# Design review: a nanobody against a DUF4936 family protein from Limnobacter

Target, DUF4936 family protein: MNVLYTYYRVPSVHDDWCEKAARLLLSQVLLAGAANTRLYRRIEPGKTYTTWMEMVELPAAADVDRWQQRLDQLASLCFASTAYFPQRIHEVFQACA

Starting design, a nanobody: QVQLQESGGGLVQAGGSLRLSCAASGTIFSIYAAGWYRQAPGKERELVASIADNGLTDYADSVKGRFTISRDNAKNTVYLQMNSLKPEDTAVYYCAVVVRLSPDSPALTRYWGQGTQVTVSS

Computed backbone of the complex, before any changes:
């Protein structure tokens, strides 16, 4: 099972709309066939930014590159009305047997 | 838990119209997205239309211009208006929603309806 992690930083003043946009994105990803999703933020006291991470469990035999492209297309739509569109960084992990 | 009830299916002649409804009930903090899927006998279930809570819609190429998805948040209901129906639209149609069950829950969960039959005769 492949899991796609995506992380980015936004100024903390934007946390509320960032969380809304990210949850909207992950809901679309679930409808598109993802097996599971989760949203995280890093615990970083004293910072003026928040590091967000999206977890997407891909369906069996998924094409990782197509899923990354689909994620970024959906993100551009879900974050379109926000004041800040952060640079998204993807990492792919495989579950160990 | 969340329960979905589809209605509005039936038999219709080619070129006709149907409107499907999907009412969501149960413990729901918010509905983030909803979609309509269809499954013909012997085929995989396919997404035909989706709508997000910001109004963003998406459609399968085979139904663009003929089907319209909408939602009524006051009634927790999602609709699929199907116009210019063709025999190849014959399938069981399923509603799905993606919800957050409580403000304390970090997870989004997808729920399925039981399905409603749509049959388009030539």
């Amino acid at each position: 099972m492949n899991v796609l992690y995506t992380y980015y930083r936004v100024p903390s003043v934007h946390d509320d709309w960032c969380e809304k946009a990210a949850r909207l994105l992950l809901s679309q990803v679930l409808l598109a066939g993802a097996a599971n999703t989760r949203l995280y933020r890093r615990i970083e006291p004293g910072k003026t930014y928040t590091t967000w991470m999206e977890m997407v469990e891909l369906p069996a035999a998924a094409d990782v590159d197509r899923w990354q492209q689909r994620l970024d297309q959906l993100a551009s739509l879900c974050f379109a009305s926000t004041a800040y569109f952060p640079q998204r960084i993807h990492e792919v992990f495989q579950a160990c047997a | 838990q969340v329960q979905l009830q589809e209605s509005g299916g039936g038999l219709v002649q080619a070129g006709g119209s149907l409107r499907l409804s999907c009412a969501a009930s149960g413990t729901i903090f918010s509905i983030y997205a909803a979609g309509w899927y269809r499954q013909a006998p012997g085929k995989e279930r396919e997404l035909v239309a989706s709508i997000a809570d910001n109004g963003l819609t998406d459609y399968a190429d085979s139904v663009k211009g003929r089907f319209t998805i909408s939602r009524d948040n006051a009634k927790n209901t999602v609709y699929l208006q199907m116009n210019s129906l063709k025999p190849e639209d014959t399938a069981v149609y399923y509603c799905a929603v993606v919800v957050r069950l409580s403000p304390d829950s970090p997870a989004l969960t997808r729920y399925w309806g039981q399905g409603t039959q749509v049959t388009v005769s030539s």

Everything reported here, structures and outcomes alike, was computed: the complexes are predicted models scored at their binding interface, and none of it was measured.

## A33→L + G35→P + V98→R + P106→T

This design changed two CDR1 residues, A33→L and G35→P, and two CDR3 residues, V98→R and P106→T. It ranked lower than the starting design, which remained the current lead. (Binder numbers run sequentially along the chain.) In the lead, A33 sat against the target's S27 and L31, G35 came near L31, and V98 rested on S27, L30 and L31. The backbone of P106 hydrogen-bonded to the target's R23. The model gave no dependable placement for the new side chains. One likely problem is R98, which brought charge to a patch lined by leucines, but four changes came together and none can be blamed alone.

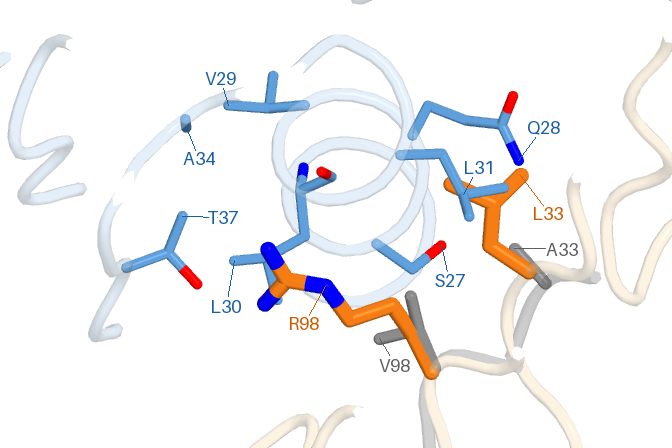
V98→R and A33→L laid onto the earlier design's pose, with old side chains gray, new ones orange and target residues S27, Q28, V29, L30, L31, A34 and T37 blue. Throughout, dashed lines are the polar contacts of just the one model drawn; the discussion ignores those that don't recur across predictions.

## Y32→N + A34→S + V98→W + P106→L

Y32→N and A34→S in CDR1 were joined by V98→W and P106→L in CDR3, and the combination was predicted to weaken binding. The current lead was unchanged. There, the ring of Y32 lay against the target's R23 and S27, while A34 made only slight contact with L31. V98 and P106 held the contacts described above. The new contacts could not be read with confidence. Losing the aromatic ring at position 32 may have cost contact area, though the design doesn't separate that from its other three changes.

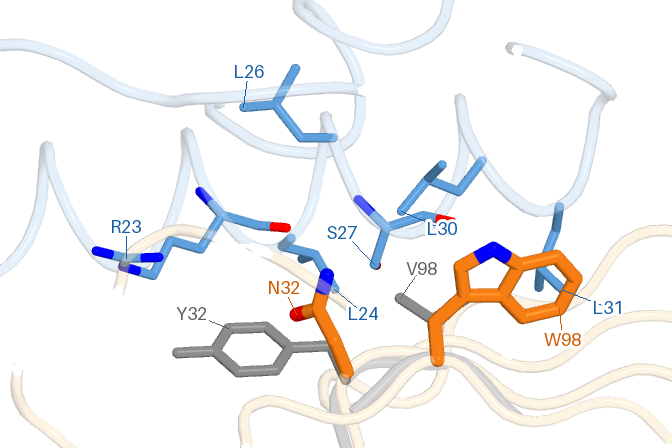
V98→W and Y32→N laid onto the earlier design's pose, near target residues R23, L24, L26, S27, L30 and L31.

## N54→S + V98→P + R100→Y + S105→G

One CDR2 change, N54→S, was combined with three in CDR3: V98→P, R100→Y and S105→G. The result was inferior by the score, and the starting design stayed in the lead. N54 had rested on the target's L24, and V98 on S27, L30 and L31. R100 had been close to R23, a residue of like charge, while S105 had no lasting target contact. Removing the charge at 100 looks reasonable on paper, yet it didn't rescue this set. Proline is unusually rigid and may have disturbed the loop at 98, but the model was too uncertain to show it.

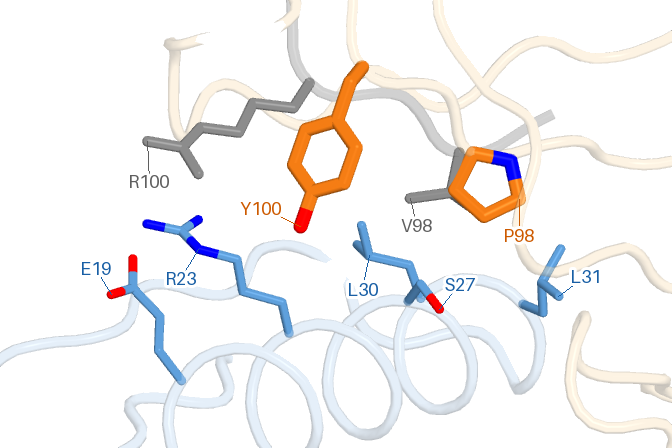
V98→P and R100→Y near target residues E19, R23, S27, L30 and L31.

## A33→S

This single CDR1 change was predicted to improve binding, and S33 was carried forward in a new current lead. A33 had offered only a small nonpolar contact with the target's S27 and L31. S33 kept both contacts and added hydrogen bonds to S27 and Q28. The likely benefit is that serine brings a polar group to polar neighbors while adding very little bulk.

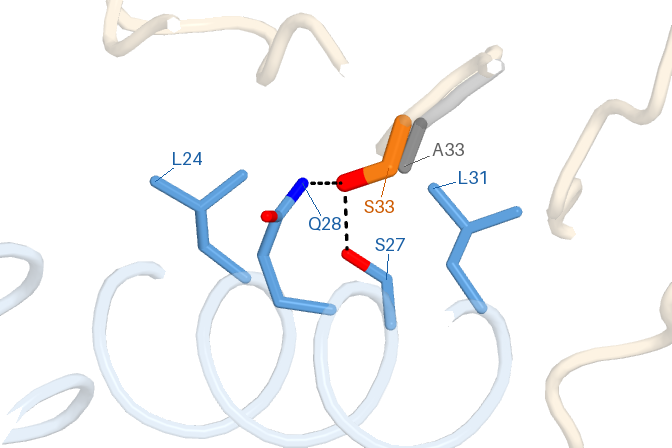
A33→S near target residues L24, S27, Q28 and L31.

## A52→N

Changing A52 in CDR2 to asparagine left computed binding about level, so the current lead kept A52. Both residues lay against the target's L24 and Q28, and N52 added a hydrogen bond to Q28. Elsewhere, the binder's D58 formed a salt bridge with the target's R70. S33 now hydrogen-bonded to the backbone of S27, but it lost its hydrogen bond to Q28 and its contact with L31. These gains and losses may roughly have cancelled.

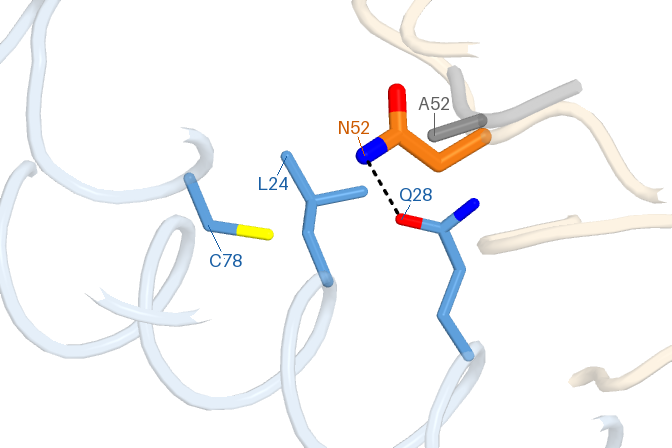
A52→N near target residues L24, Q28 and C78.

## N54→D

Aspartate at position 54, also in CDR2, was predicted to impair binding severely, and N54 was retained. In the lead, N54 rested on the target's L24. The two side chains are similar in size, but aspartate is negatively charged. Placing that charge beside a leucine is a plausible cause of the large drop, although the modelled pose was too uncertain to confirm it.

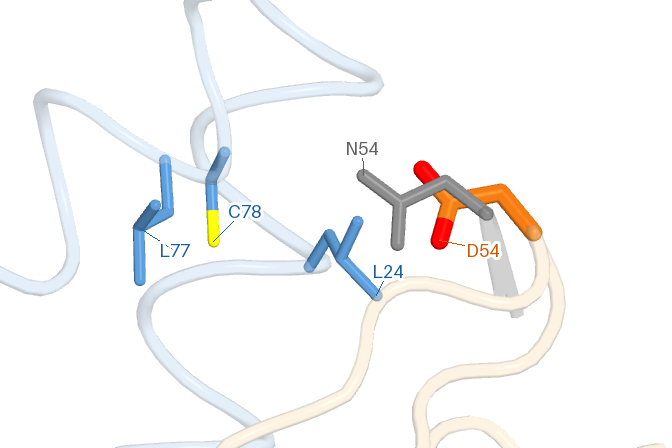
N54→D near target residues L24, L77 and C78.

## S33→K

Replacing S33 with lysine sent computed binding down sharply, and the lead kept its serine. S33 had hydrogen-bonded to the target's S27 and Q28 while also touching S27 and L31. Lysine is much longer and positively charged, so it probably doesn't fit a site that suited a small, neutral, polar residue. No reliable contacts could be assigned to K33.

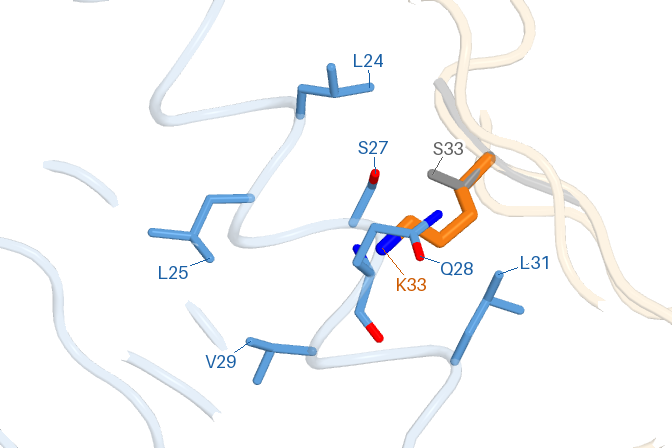
S33→K laid onto the earlier design's pose, near target residues L24, L25, S27, Q28, V29 and L31.

## A34→S + A52→N + L56→I + R100→L

These four changes, one in CDR1, two in CDR2 and one in CDR3, together ranked higher than the current lead. All four were carried forward. S34 made the same slight contact with the target's L31 as A34 had. N52 again lay against L24 and Q28 and hydrogen-bonded to Q28. I56 kept the contact with L77 that L56 had made, and its backbone now hydrogen-bonded to Q28.

At position 100, an arginine close to the target's like-charged R23 gave way to a neutral leucine that touched R23 lightly. Relief of that repulsion may have helped. Elsewhere, L47 gained contact with L31 and D58 a salt bridge with R70, while Y32 lost S27. S33 exchanged its Q28 hydrogen bond for one to the backbone of S27 and lost contact with L31. A52→N had made little difference alone, but the share owed to each of the other three changes is unknown.

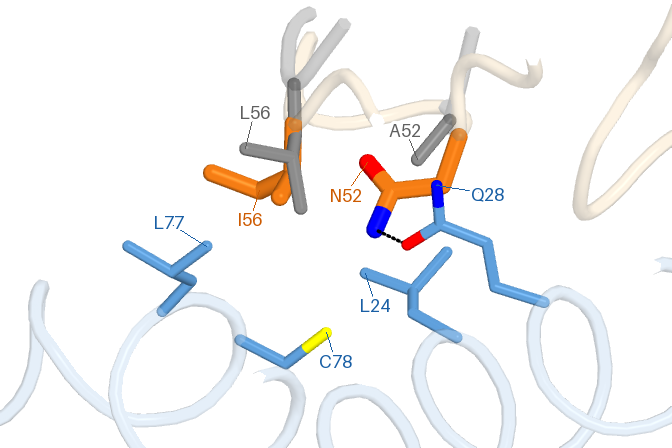
A52→N and L56→I near target residues L24, Q28, L77 and C78.

## Y32→F

Phenylalanine in place of Y32 in CDR1 was predicted to weaken binding, so the tyrosine stayed. Both rings lay against the target's R23 and L24, and the listed contacts don't explain the loss. The only chemical difference is tyrosine's hydroxyl, which suggests that this group matters in some way the contacts don't show.

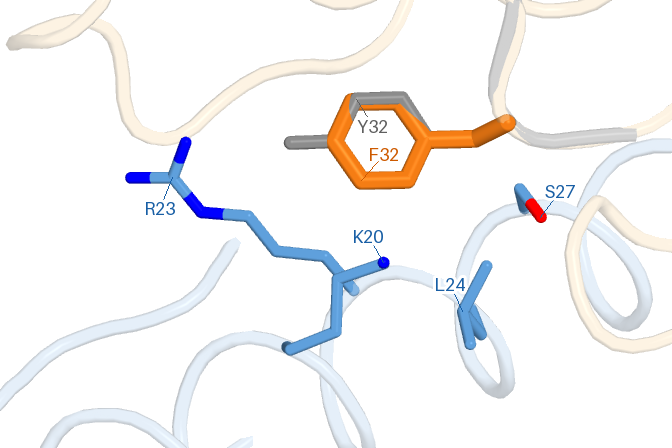
Y32→F near target residues K20, R23, L24 and S27.

## S33→T + S34→M + S50→Y + V98→T

This design changed S33→T and S34→M in CDR1, S50→Y in CDR2 and V98→T in CDR3. It ranked far lower, and the current lead stood. S33 had hydrogen-bonded to the target's S27, including its backbone, and S50 to Q28. S34 was only near L31, while V98 rested on S27, L30 and L31. With no trustworthy new pose, the cause can't be assigned. The much larger tyrosine at 50 may have crowded a place that had held a serine.

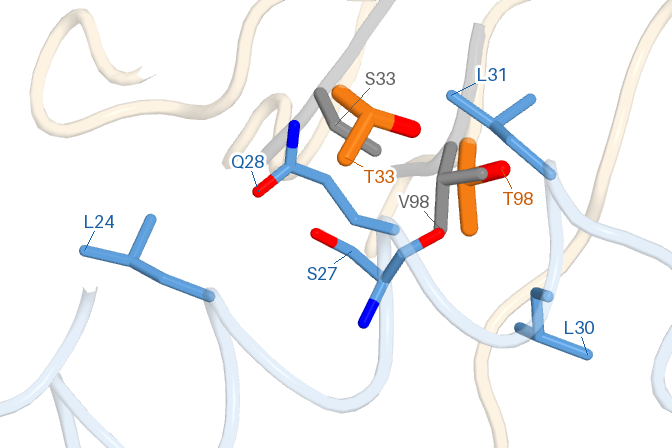
S33→T and V98→T laid onto the earlier design's pose, near target residues L24, S27, Q28, L30 and L31.

## P106→A

This single CDR3 change raised computed binding, and A106 entered the current lead. P106 had made only slight contact with the target's R23 and R38. A106 lay against R38 and Y40, and its backbone hydrogen-bonded with the backbone of L39. Proline restricts backbone hydrogen bonding, so lifting that restriction beside a target strand is a likely reason for the gain.

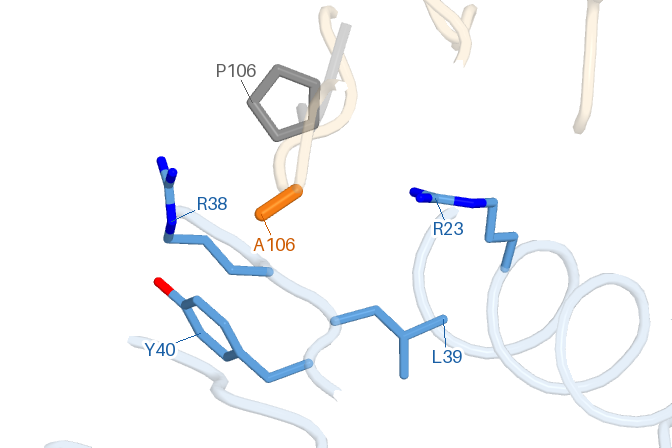
P106→A near target residues R23, R38, L39 and Y40.

## L101→F

Phenylalanine at position 101 in CDR3 was inferior by the score, and L101 was kept. Neither residue had a lasting contact with the target, so the contacts don't account for the drop. An effect within the binder's own loop is possible but was not shown.

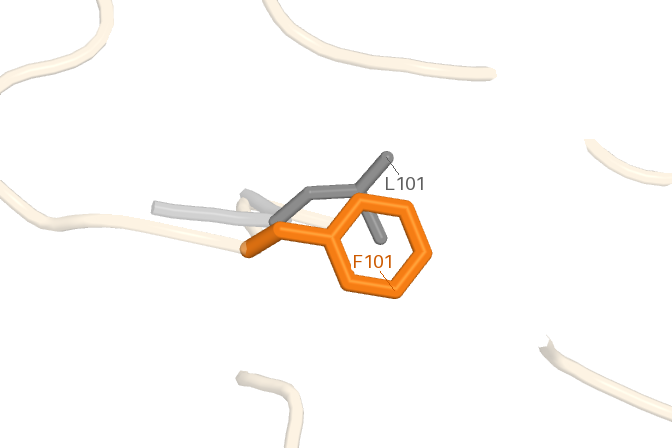
L101→F, with no target residue close enough to be drawn.

## N52→A + N54→G + I56→L + L100→R

Here N52→A, N54→G and I56→L altered CDR2, while L100→R altered CDR3. The design was predicted to bind less well than the current lead, which was left as it was. A52 still touched the target's L24 and Q28 but lost the hydrogen bond to Q28. G54 gave up the contact with L24. L56 lost its backbone hydrogen bond to Q28 and most of its contact with L77.

R100 gained a salt bridge with E19, yet it again sat close to the like-charged R23. Y32 exchanged L24 for S27, and S33 regained L31 but lost its hydrogen bond to the backbone of S27. L47 also lost L31. The weaker CDR2 contacts probably outweighed the new salt bridge, though the changes weren't tested separately.

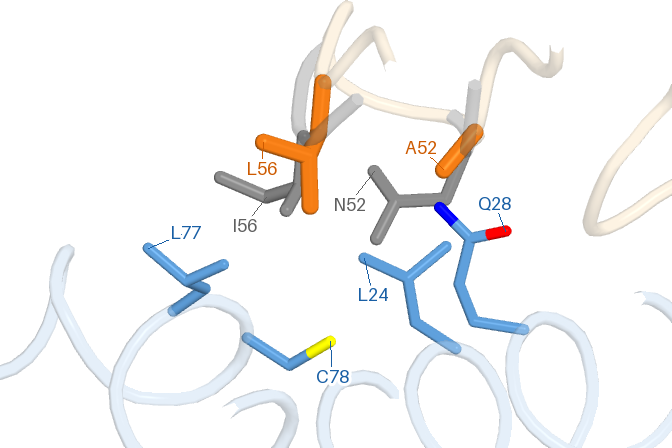
N52→A and I56→L near target residues L24, Q28, L77 and C78.

## N52→D

Aspartate at position 52 in CDR2 scored on a par with the current lead, which kept N52. D52 stayed against the target's L24 but lost both its contact and its hydrogen bond with Q28. S33 lost contact with S27, N54 with L24, and I56 its backbone hydrogen bond to Q28. In return, the backbone of A106 hydrogen-bonded to R23, and L108 gained contact with R23. The new contacts at R23 may have offset the losses.

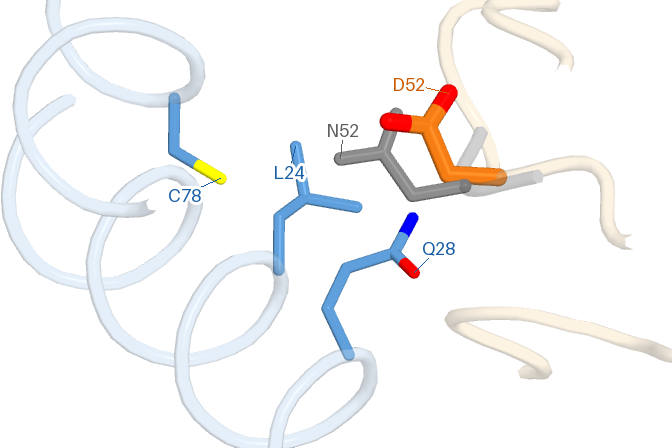
N52→D near target residues L24, Q28 and C78.

## Y32→N + S33→T + I51→A + I56→L

Two CDR1 changes, Y32→N and S33→T, came with two in CDR2, I51→A and I56→L. Together they were predicted to weaken binding greatly, and the current lead held. Y32 had covered the target's R23 and L24, S33 had hydrogen-bonded to S27, and I51 had come near Q28. I56 had rested on L77, with its backbone hydrogen-bonded to Q28. Loss of the aromatic ring at 32 may have contributed, but the model gave no clear view of the new contacts.

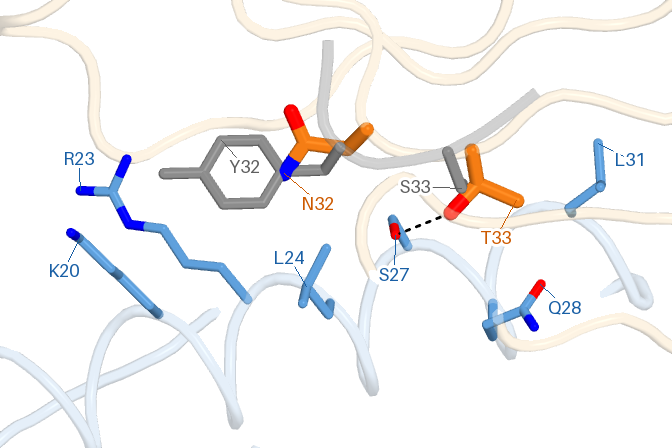
S33→T and Y32→N near target residues K20, R23, L24, S27, Q28 and L31.

## Y32→R + S33→N + D53→E + I56→V

This design joined Y32→R and S33→N in CDR1 to D53→E and I56→V in CDR2. Computed binding fell by a large margin, and none of the changes was kept. Y32, S33 and I56 had made the contacts just described, while D53 had formed a salt bridge with the target's K20. Glutamate preserves the charge at 53, but arginine at 32 would bring a positive charge towards R23. That repulsion is a plausible contributor, not an isolated cause.

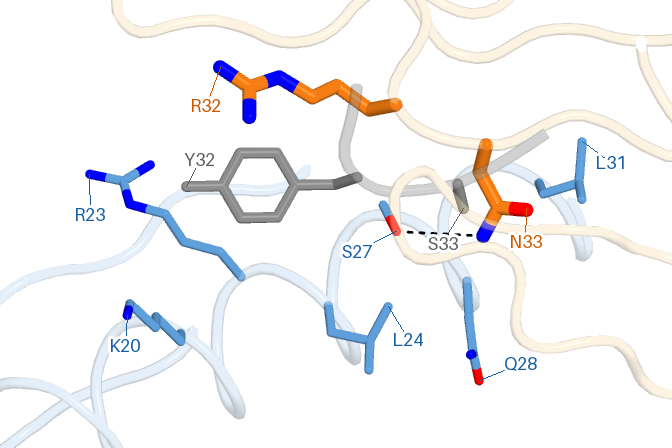
S33→N and Y32→R near target residues K20, R23, L24, S27, Q28 and L31.

## G35→D + D53→R + A107→F + R110→S

G35→D in CDR1, D53→R in CDR2, and A107→F and R110→S in CDR3 made a design that ranked far lower than the current lead. The lead was again retained. G35 had only approached the target's L31, and A107 had touched R38. D53 had paired with K20, while the side chain of R110 had hydrogen-bonded to the backbone of L30 and rested on L31. Reversing the charge at 53 would set arginine against K20, a likely penalty, but the four effects can't be separated.

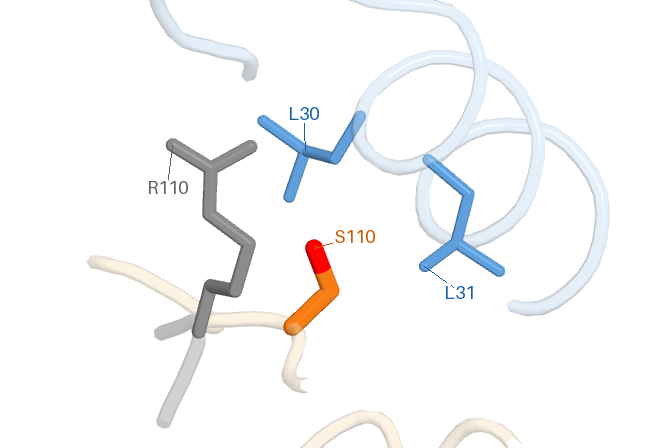
R110→S near target residues L30 and L31.

## The final design

The overall best was the lead set by P106→A. It differs from the starting design by A33→S, A34→S, A52→N, L56→I, R100→L and P106→A, and is predicted to bind far better. Its modelled interface carries moderate confidence.

Final design: QVQLQESGGGLVQAGGSLRLSCAASGTIFSIYSSGWYRQAPGKERELVASINDNGITDYADSVKGRFTISRDNAKNTVYLQMNSLKPEDTAVYYCAVVVLLSPDSAALTRYWGQGTQVTVSS

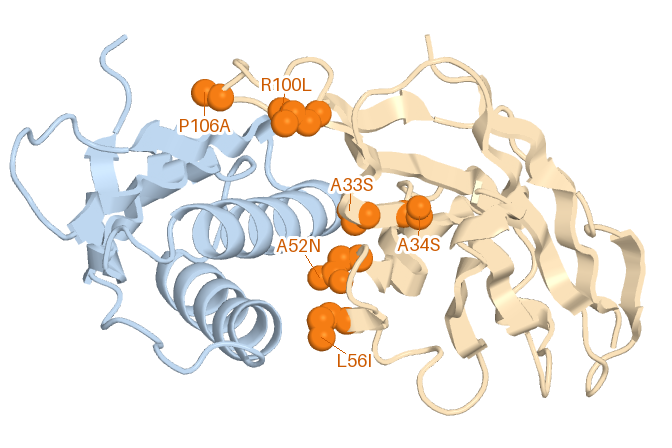
The whole final complex, with the target pale blue, the binder pale orange and the side chains that differ from the start shown as orange spheres.

## What this target wants from a binder

The predictions favor a binder that covers the target's helical surface from K20 to L31 and also reaches the strand at R38 to Y40. In CDR1, position 33 favors serine, small and polar, beside S27. Lysine there was strongly disfavored alone, and leucine, threonine and asparagine appeared only in losing combinations. Position 32 favors tyrosine over R23 and L24. Even phenylalanine scored lower.

In CDR2, position 54 favors a neutral asparagine against L24, and aspartate should be avoided. Position 52 is more tolerant: alanine, asparagine and aspartate gave similar results in single changes. Isoleucine at 56 suits L77 and Q28, and an acidic residue at 53 suits K20, but the evidence for both comes from combined changes.

In CDR3, alanine at 106 is favored over proline, with its backbone paired to L39. Valine at 98 suits the patch formed by S27, L30 and L31. Arginine, tryptophan, proline and threonine there all lost, though always alongside other changes. A neutral leucine at 100 seems preferable to an arginine facing R23, with the same reservation. Arginine at 110 is worth keeping for its reach to the backbone of L30. L101 is also best left alone, even though its contacts don't show why.